Minibinder design against a Cetobacterium LytTR-family regulator

The starting design was a helical minibinder of 68 residues, modelled against a LytTR-family transcriptional regulator from Cetobacterium. All structures and outcomes here came from computational prediction, and none was measured at the bench.

Target sequence: MIKIRVDIEEKLKILLEETLEYKFIEKEELEEEIFLIDISRENLLEKIKDSAKKNIPVIVLLGKENIREMRKLLKLEYIEDCVLRQDIFELEEAIEKILQNKKNYKEFYLNDTYQRGIVEISEVIYITYCRVSRKTEIHLFTDKIFTVKSSFSEVEEKIIKIKDFYKLDRGTIINISLIRSLDYKEERIIFKDETYIYTSKAKLKELEEKRLLSFGKIIL

Starting binder sequence: YKEILKAMSYSQVRALAKAYMAETGINFEDLVDRLGDDTLSEEEREKATFLLEILRGRKEARAKERQQ

The binder lay across two stretches of the target, Lys11 to Glu21 and Arg85 to Glu96. Its second helix rested on target Phe89. Its third helix set Phe28, Leu31 and Val32 against a hydrophobic patch around target Leu12 and Leu15, with Glu29 paired to target Arg85. Its fourth helix crossed target Thr19 and offered arginines to target Glu18, Glu21, Glu92 and Glu96.

Each mutant was made from, and compared with, the template, meaning the best design up to that point. All edits were in the binder.

Mutant 1. Val32Asp was predicted to impair binding. In the third helix, valine had packed against target Lys11, Leu12 and Leu15, whereas aspartate only grazed Lys11 and Leu15. Binder Asp33 gained a salt bridge to target Lys11, but Phe28 lost a backbone hydrogen bond to target Gln86. A carboxylate was probably a poor neighbour for the leucines, which could not replace the water it needed.

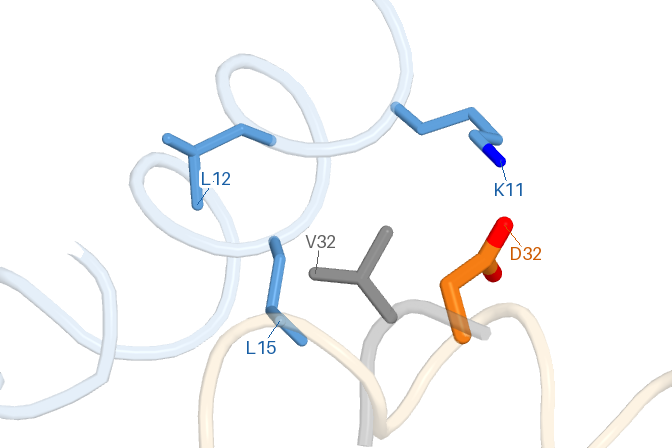
Val32Asp beside target Lys11, Leu12 and Leu15, with the old side chain gray, the new one orange and target residues blue. Each close-up shows one of several predicted models, with close polar atoms joined by dashes; the text counts only contacts that most of the models share.

Mutant 2. Lys64Arg left predicted binding about the same. Neither residue made steady contact with the target from this fourth-helix position, and the positive charge was conserved. Binder Arg62 stopped packing against target Glu96, at no evident cost.

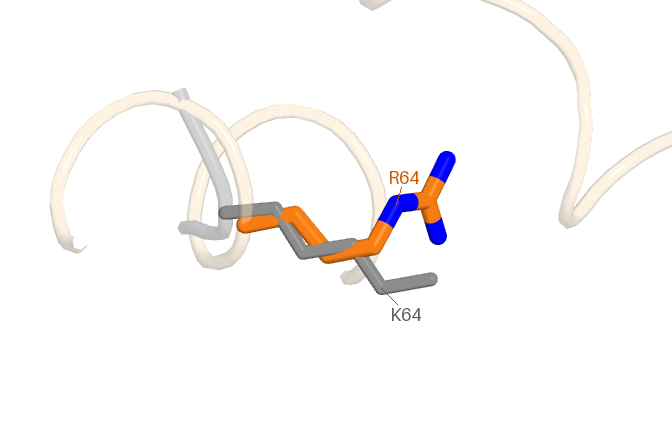
Lys64Arg, with no target residue close enough to draw.

Mutant 3. With Arg58Tyr, the modelled interface improved. The arginine, in the fourth helix, had lain against target Phe89 and formed a salt bridge with Glu92. Tyrosine packed against both and hydrogen-bonded to Glu92, so its ring and hydroxyl plausibly suited a spot where an aromatic and an acidic residue met. Binder Leu55 also reached target Phe89, and Ala63 and Arg66 made new contacts with target Glu21, although Tyr10 lost its bond to target Glu92 and Arg62 let go of target Glu96. This mutant became the template.

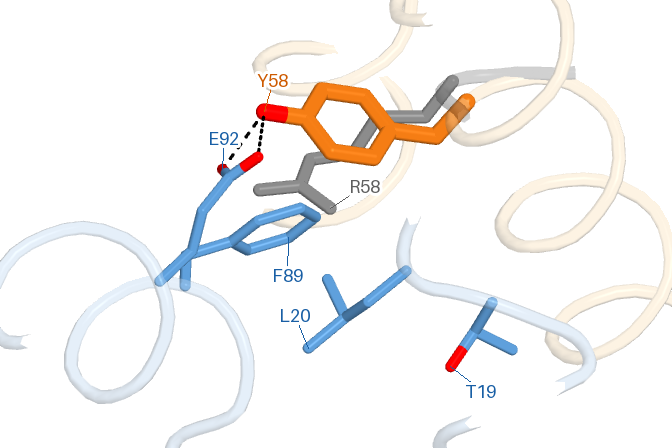
Arg58Tyr with target Thr19, Leu20, Phe89 and Glu92.

Mutant 4. Leu55Phe was predicted to stabilize the complex. One helical turn from Tyr58, leucine had touched target Thr19 and Phe89, and phenylalanine kept both while adding Ile88. The larger ring probably filled the hydrophobic space between the two target stretches more completely. Binder Arg56 gained packing against target Glu18, while Met21 came away from target Phe89. The edit was carried forward.

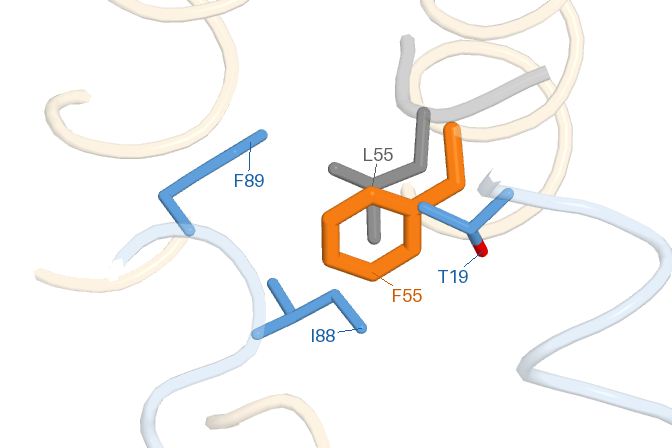
Leu55Phe with target Thr19, Ile88 and Phe89.

Mutant 5. Thr49Asp made no appreciable difference to the modelled interface. This fourth-helix position had no lasting contact with the target before or after, so the new charge apparently had nothing there to act on. Thr49 stayed.

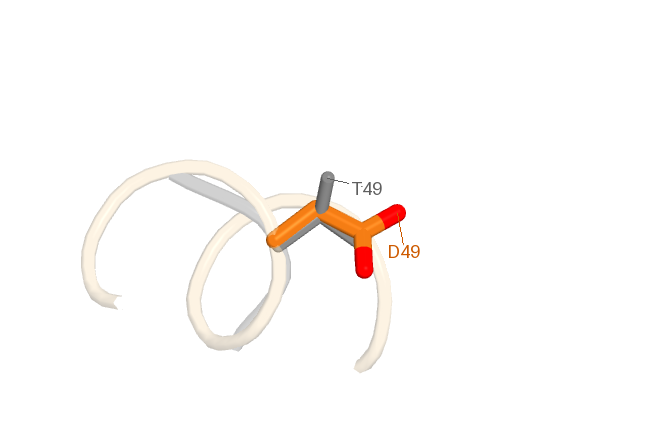
Thr49Asp, with no target residue within drawing range.

Mutant 6. Predicted binding held steady with Lys59His. The fourth-helix lysine had lain along target Glu18 through Glu21 and hydrogen-bonded to the backbone of Glu17. Histidine covered the same stretch, with hydrogen bonds to the backbone of Thr19 and Leu20 instead, and binder Arg66 gained a salt bridge to target Glu21. One set of polar contacts seemed to substitute for another, and the template kept its lysine.

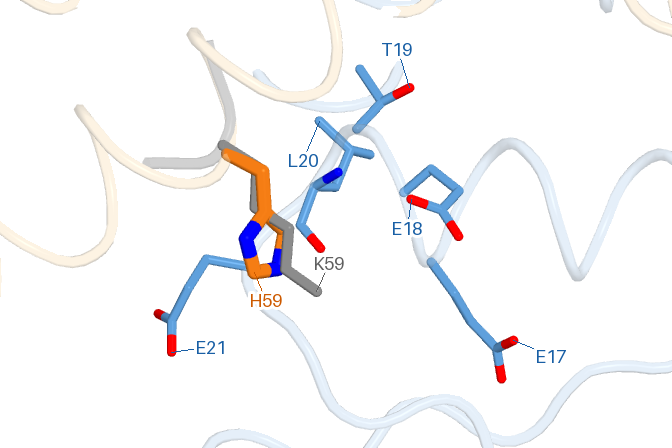
Lys59His along target Glu17 to Glu21.

Mutant 7. Glu29Met was predicted to destabilize the complex. Near the start of the third helix, methionine still packed against target Arg85 and Gln86, but could not form glutamate's salt bridge with Arg85. Binder Asn27 also lost its hydrogen bond and packing with target Gln86, and Phe28 lost touch with target Thr19. The charge pair had probably helped to seat this end of the helix.

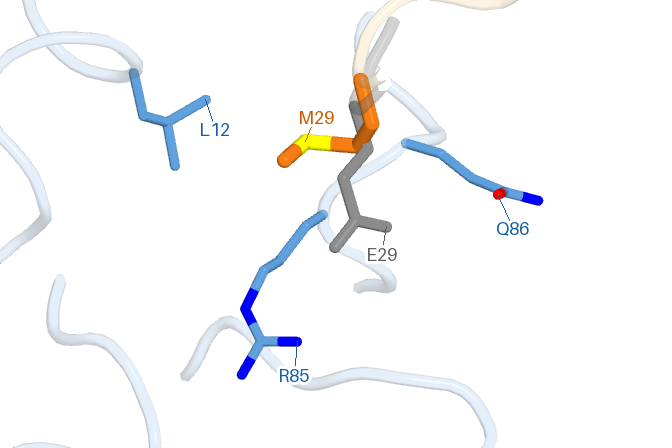
Glu29Met with target Leu12, Arg85 and Gln86.

Mutant 8. Ser9Thr and Val32Ala together were predicted to improve binding. Position 9, in a loop, had no steady target contact with either side chain. Ala32 stayed against target Lys11 and Leu12 but gave up Leu15, and binder Leu52 began to pack on target Glu18. A smaller side chain that remained nonpolar, unlike the earlier aspartate, may have let the helices settle more comfortably. Neither edit was tested alone, so the credit could not be assigned, and both entered the template.

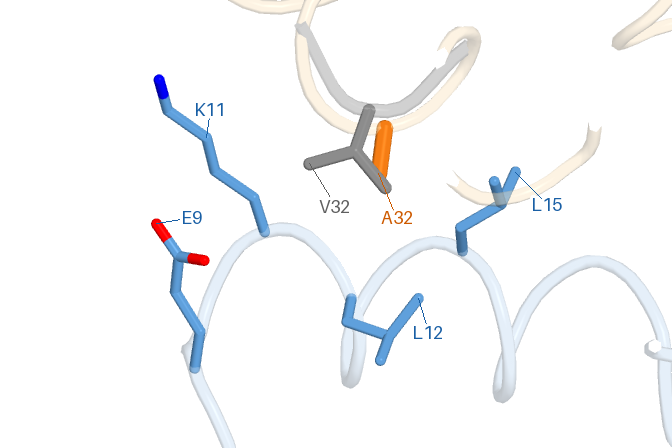
Val32Ala with target Glu9, Lys11, Leu12 and Leu15.

Mutant 9. The modelled interface deteriorated with Ala17Leu. Both residues packed against target Phe89 from the second helix. Binder Tyr10 gained a hydrogen bond to target Glu92, and Arg14 gained salt bridges to target Glu92 and Glu93. However, Asn27 lost its hydrogen bond to target Gln86, and Ala32 left target Lys11 and Leu12. The extra bulk may have tilted the binder, adding polar contacts on one side at the expense of the other.

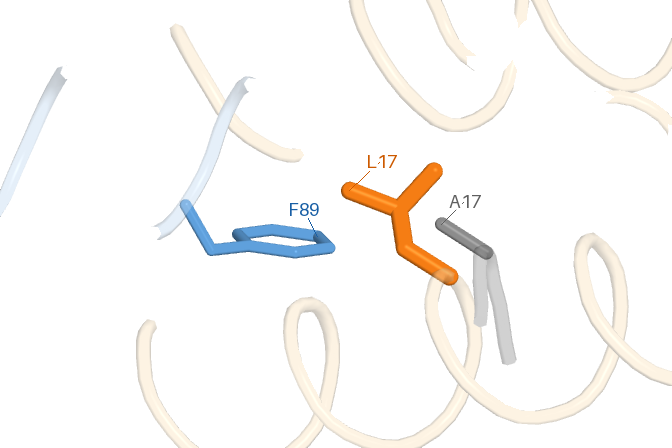
Ala17Leu next to target Phe89.

Mutant 10. Lys18Leu with Ser41Thr was neutral for predicted binding. In the second helix, leucine lay against target Phe89 as lysine had, suggesting that either carbon chain could supply this contact. Loop position 41 made no steady contact in either form. Neither edit was kept.

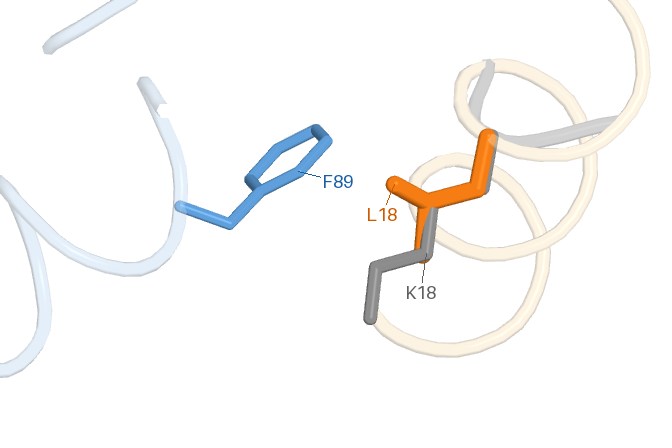
Lys18Leu next to target Phe89.

Mutant 11. Leu31Val with Asp33Gly was predicted to impair binding severely. Val31 still touched target Leu15. Gly33 removed a negative charge that had sat near target Glu9, and only brushed Lys11. Farther off, binder Phe55 lost its packing against target Ile88 and Phe89. Glycine and valine both favor helices less than the residues they replaced, so a disturbed third helix may have outweighed any relief of charge repulsion. The effects of the two edits could not be separated.

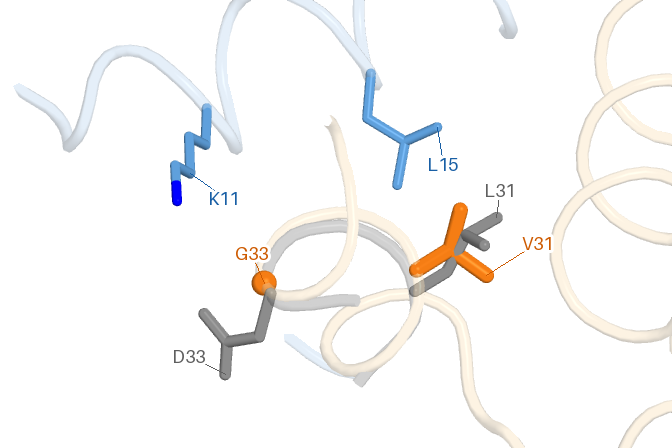
Leu31Val and Asp33Gly with target Lys11 and Leu15.

Mutant 12. After Glu53Met, the predicted stability of the complex was essentially unchanged. Neither side chain engaged the target consistently from this point on the fourth helix, so the added hydrophobic surface apparently found no partner. Glu53 was retained.

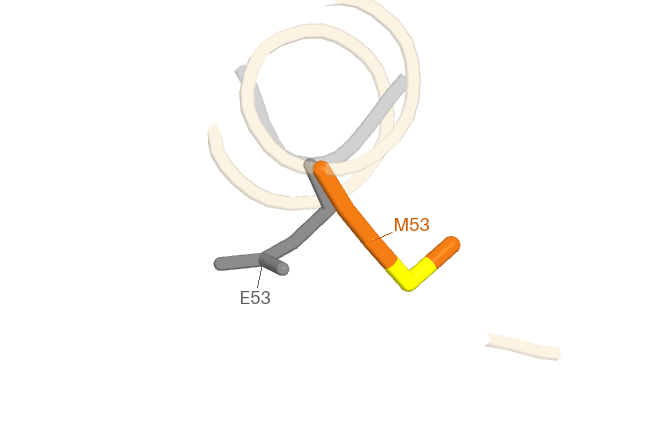
Glu53Met, with no target residue near enough to show.

Mutant 13. Phe28Ser was predicted to destabilize the complex greatly. From the start of the third helix, phenylalanine had reached target Leu12, Leu15, Leu16, Thr19, Gln86 and Ile88. Serine kept only Gln86 and Ile88, though it hydrogen-bonded to the Gln86 backbone. New packing of binder Met21 on target Phe89 and of Phe55 on target Leu15 did not compensate. The ring was most likely a central hydrophobic anchor, filling a space that a small polar side chain left open.

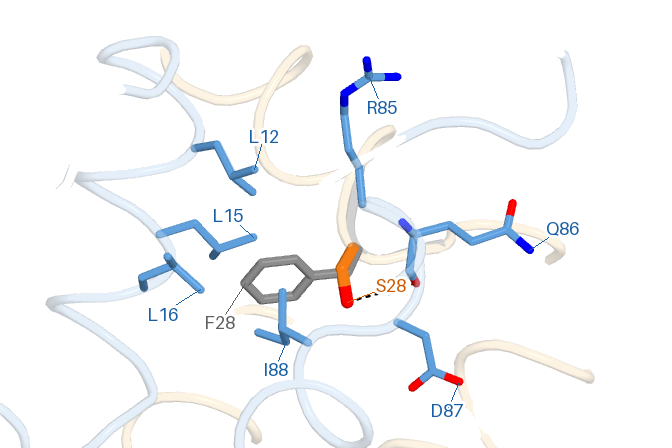
Phe28Ser with target Leu12, Leu15, Leu16 and Arg85 to Ile88.

Mutant 14. Arg45Ala had no clear effect on predicted binding. Early in the fourth helix, the arginine had held no steady contact with the target, and alanine made none either. The template was left as it was.

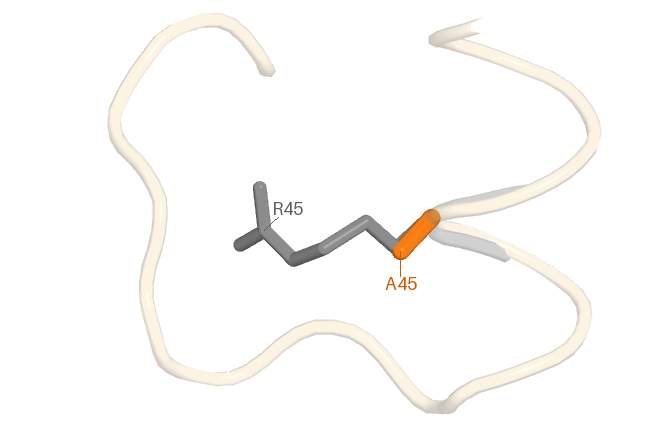
Arg45Ala, with no target residue close enough to appear.

Mutant 15. When Leu31Val was paired with Asp38Pro, the modelled interface deteriorated. Val31 again touched target Leu15, and loop position 38 had no steady target contact before or after. Binder Glu29 traded its salt bridge with target Arg85 for a hydrogen bond to the Gln86 backbone, Asn27 lost its bond to target Gln86, and Ala32 came off target Leu12. Both mutants carrying Val31 thus fared worse, which cast suspicion on the shorter, beta-branched side chain, but each had a second edit that could have been responsible.

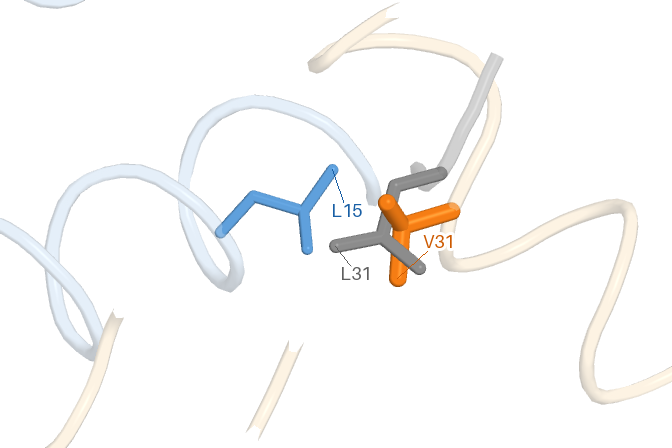
Leu31Val next to target Leu15.

Mutant 16. Ala63Ile left the modelled interface about as good as before. Late in the fourth helix, alanine had only skimmed target Glu21, whereas isoleucine packed against it, as did binder Arg66. Extra contact with a charged residue at the rim was probably worth little, and the edit was not adopted.

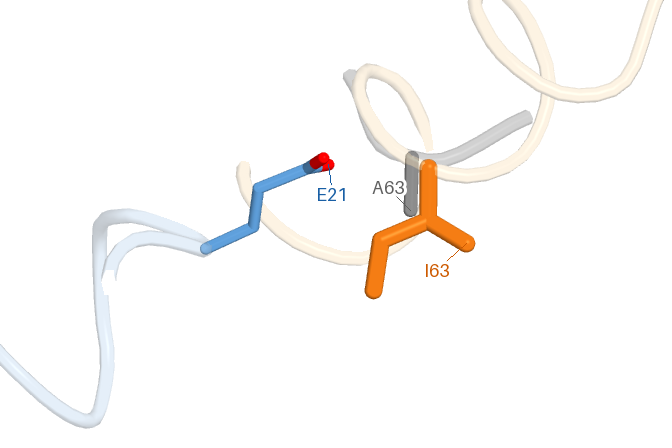
Ala63Ile next to target Glu21.

The best design overall was mutant 8, which carried Ser9Thr, Val32Ala, Leu55Phe and Arg58Tyr. It was predicted to bind far better than the starting design, and its interface was modelled with confidence.

Final binder sequence: YKEILKAMTYSQVRALAKAYMAETGINFEDLADRLGDDTLSEEEREKATFLLEIFRGYKEARAKERQQ

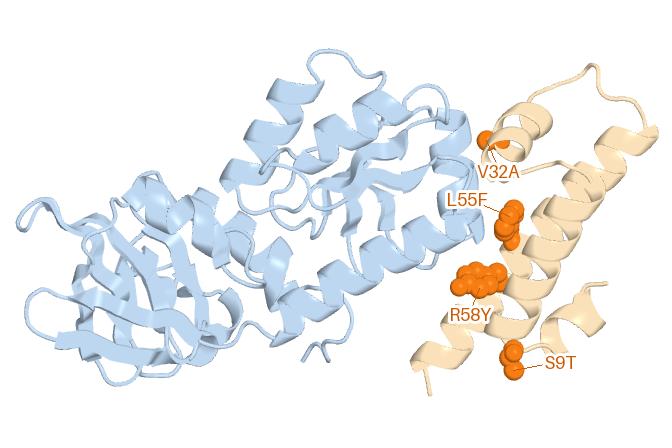
The final complex, with the target pale blue, the binder pale orange and side chains that differ from the start as orange spheres.

Against this target, the predictions favored three aromatic side chains on the binder. Phe28 covered target Leu12, Leu15, Leu16 and Ile88, Phe55 spanned target Thr19, Ile88 and Phe89, and Tyr58 combined packing on target Phe89 with a hydrogen bond to Glu92. Around them, the favored design had an acid at position 29 for target Arg85, Asn27 bonded to target Gln86, leucine at 31 and small nonpolar residues at 17 and 32. Arg56, Arg62 and Arg66 paired with target Glu18, Glu92 and Glu96, though they were never edited, and position 59 accepted lysine or histidine along the target backbone.

The predictions disfavored a small polar residue at 28, loss of the charge at 29, aspartate at 32 and extra bulk at 17. Valine at 31, glycine at 33 and proline at 38 were also suspect, although they were seen only in pairs. Single edits away from the interface, or adding contact only at its rim, brought no predicted gain.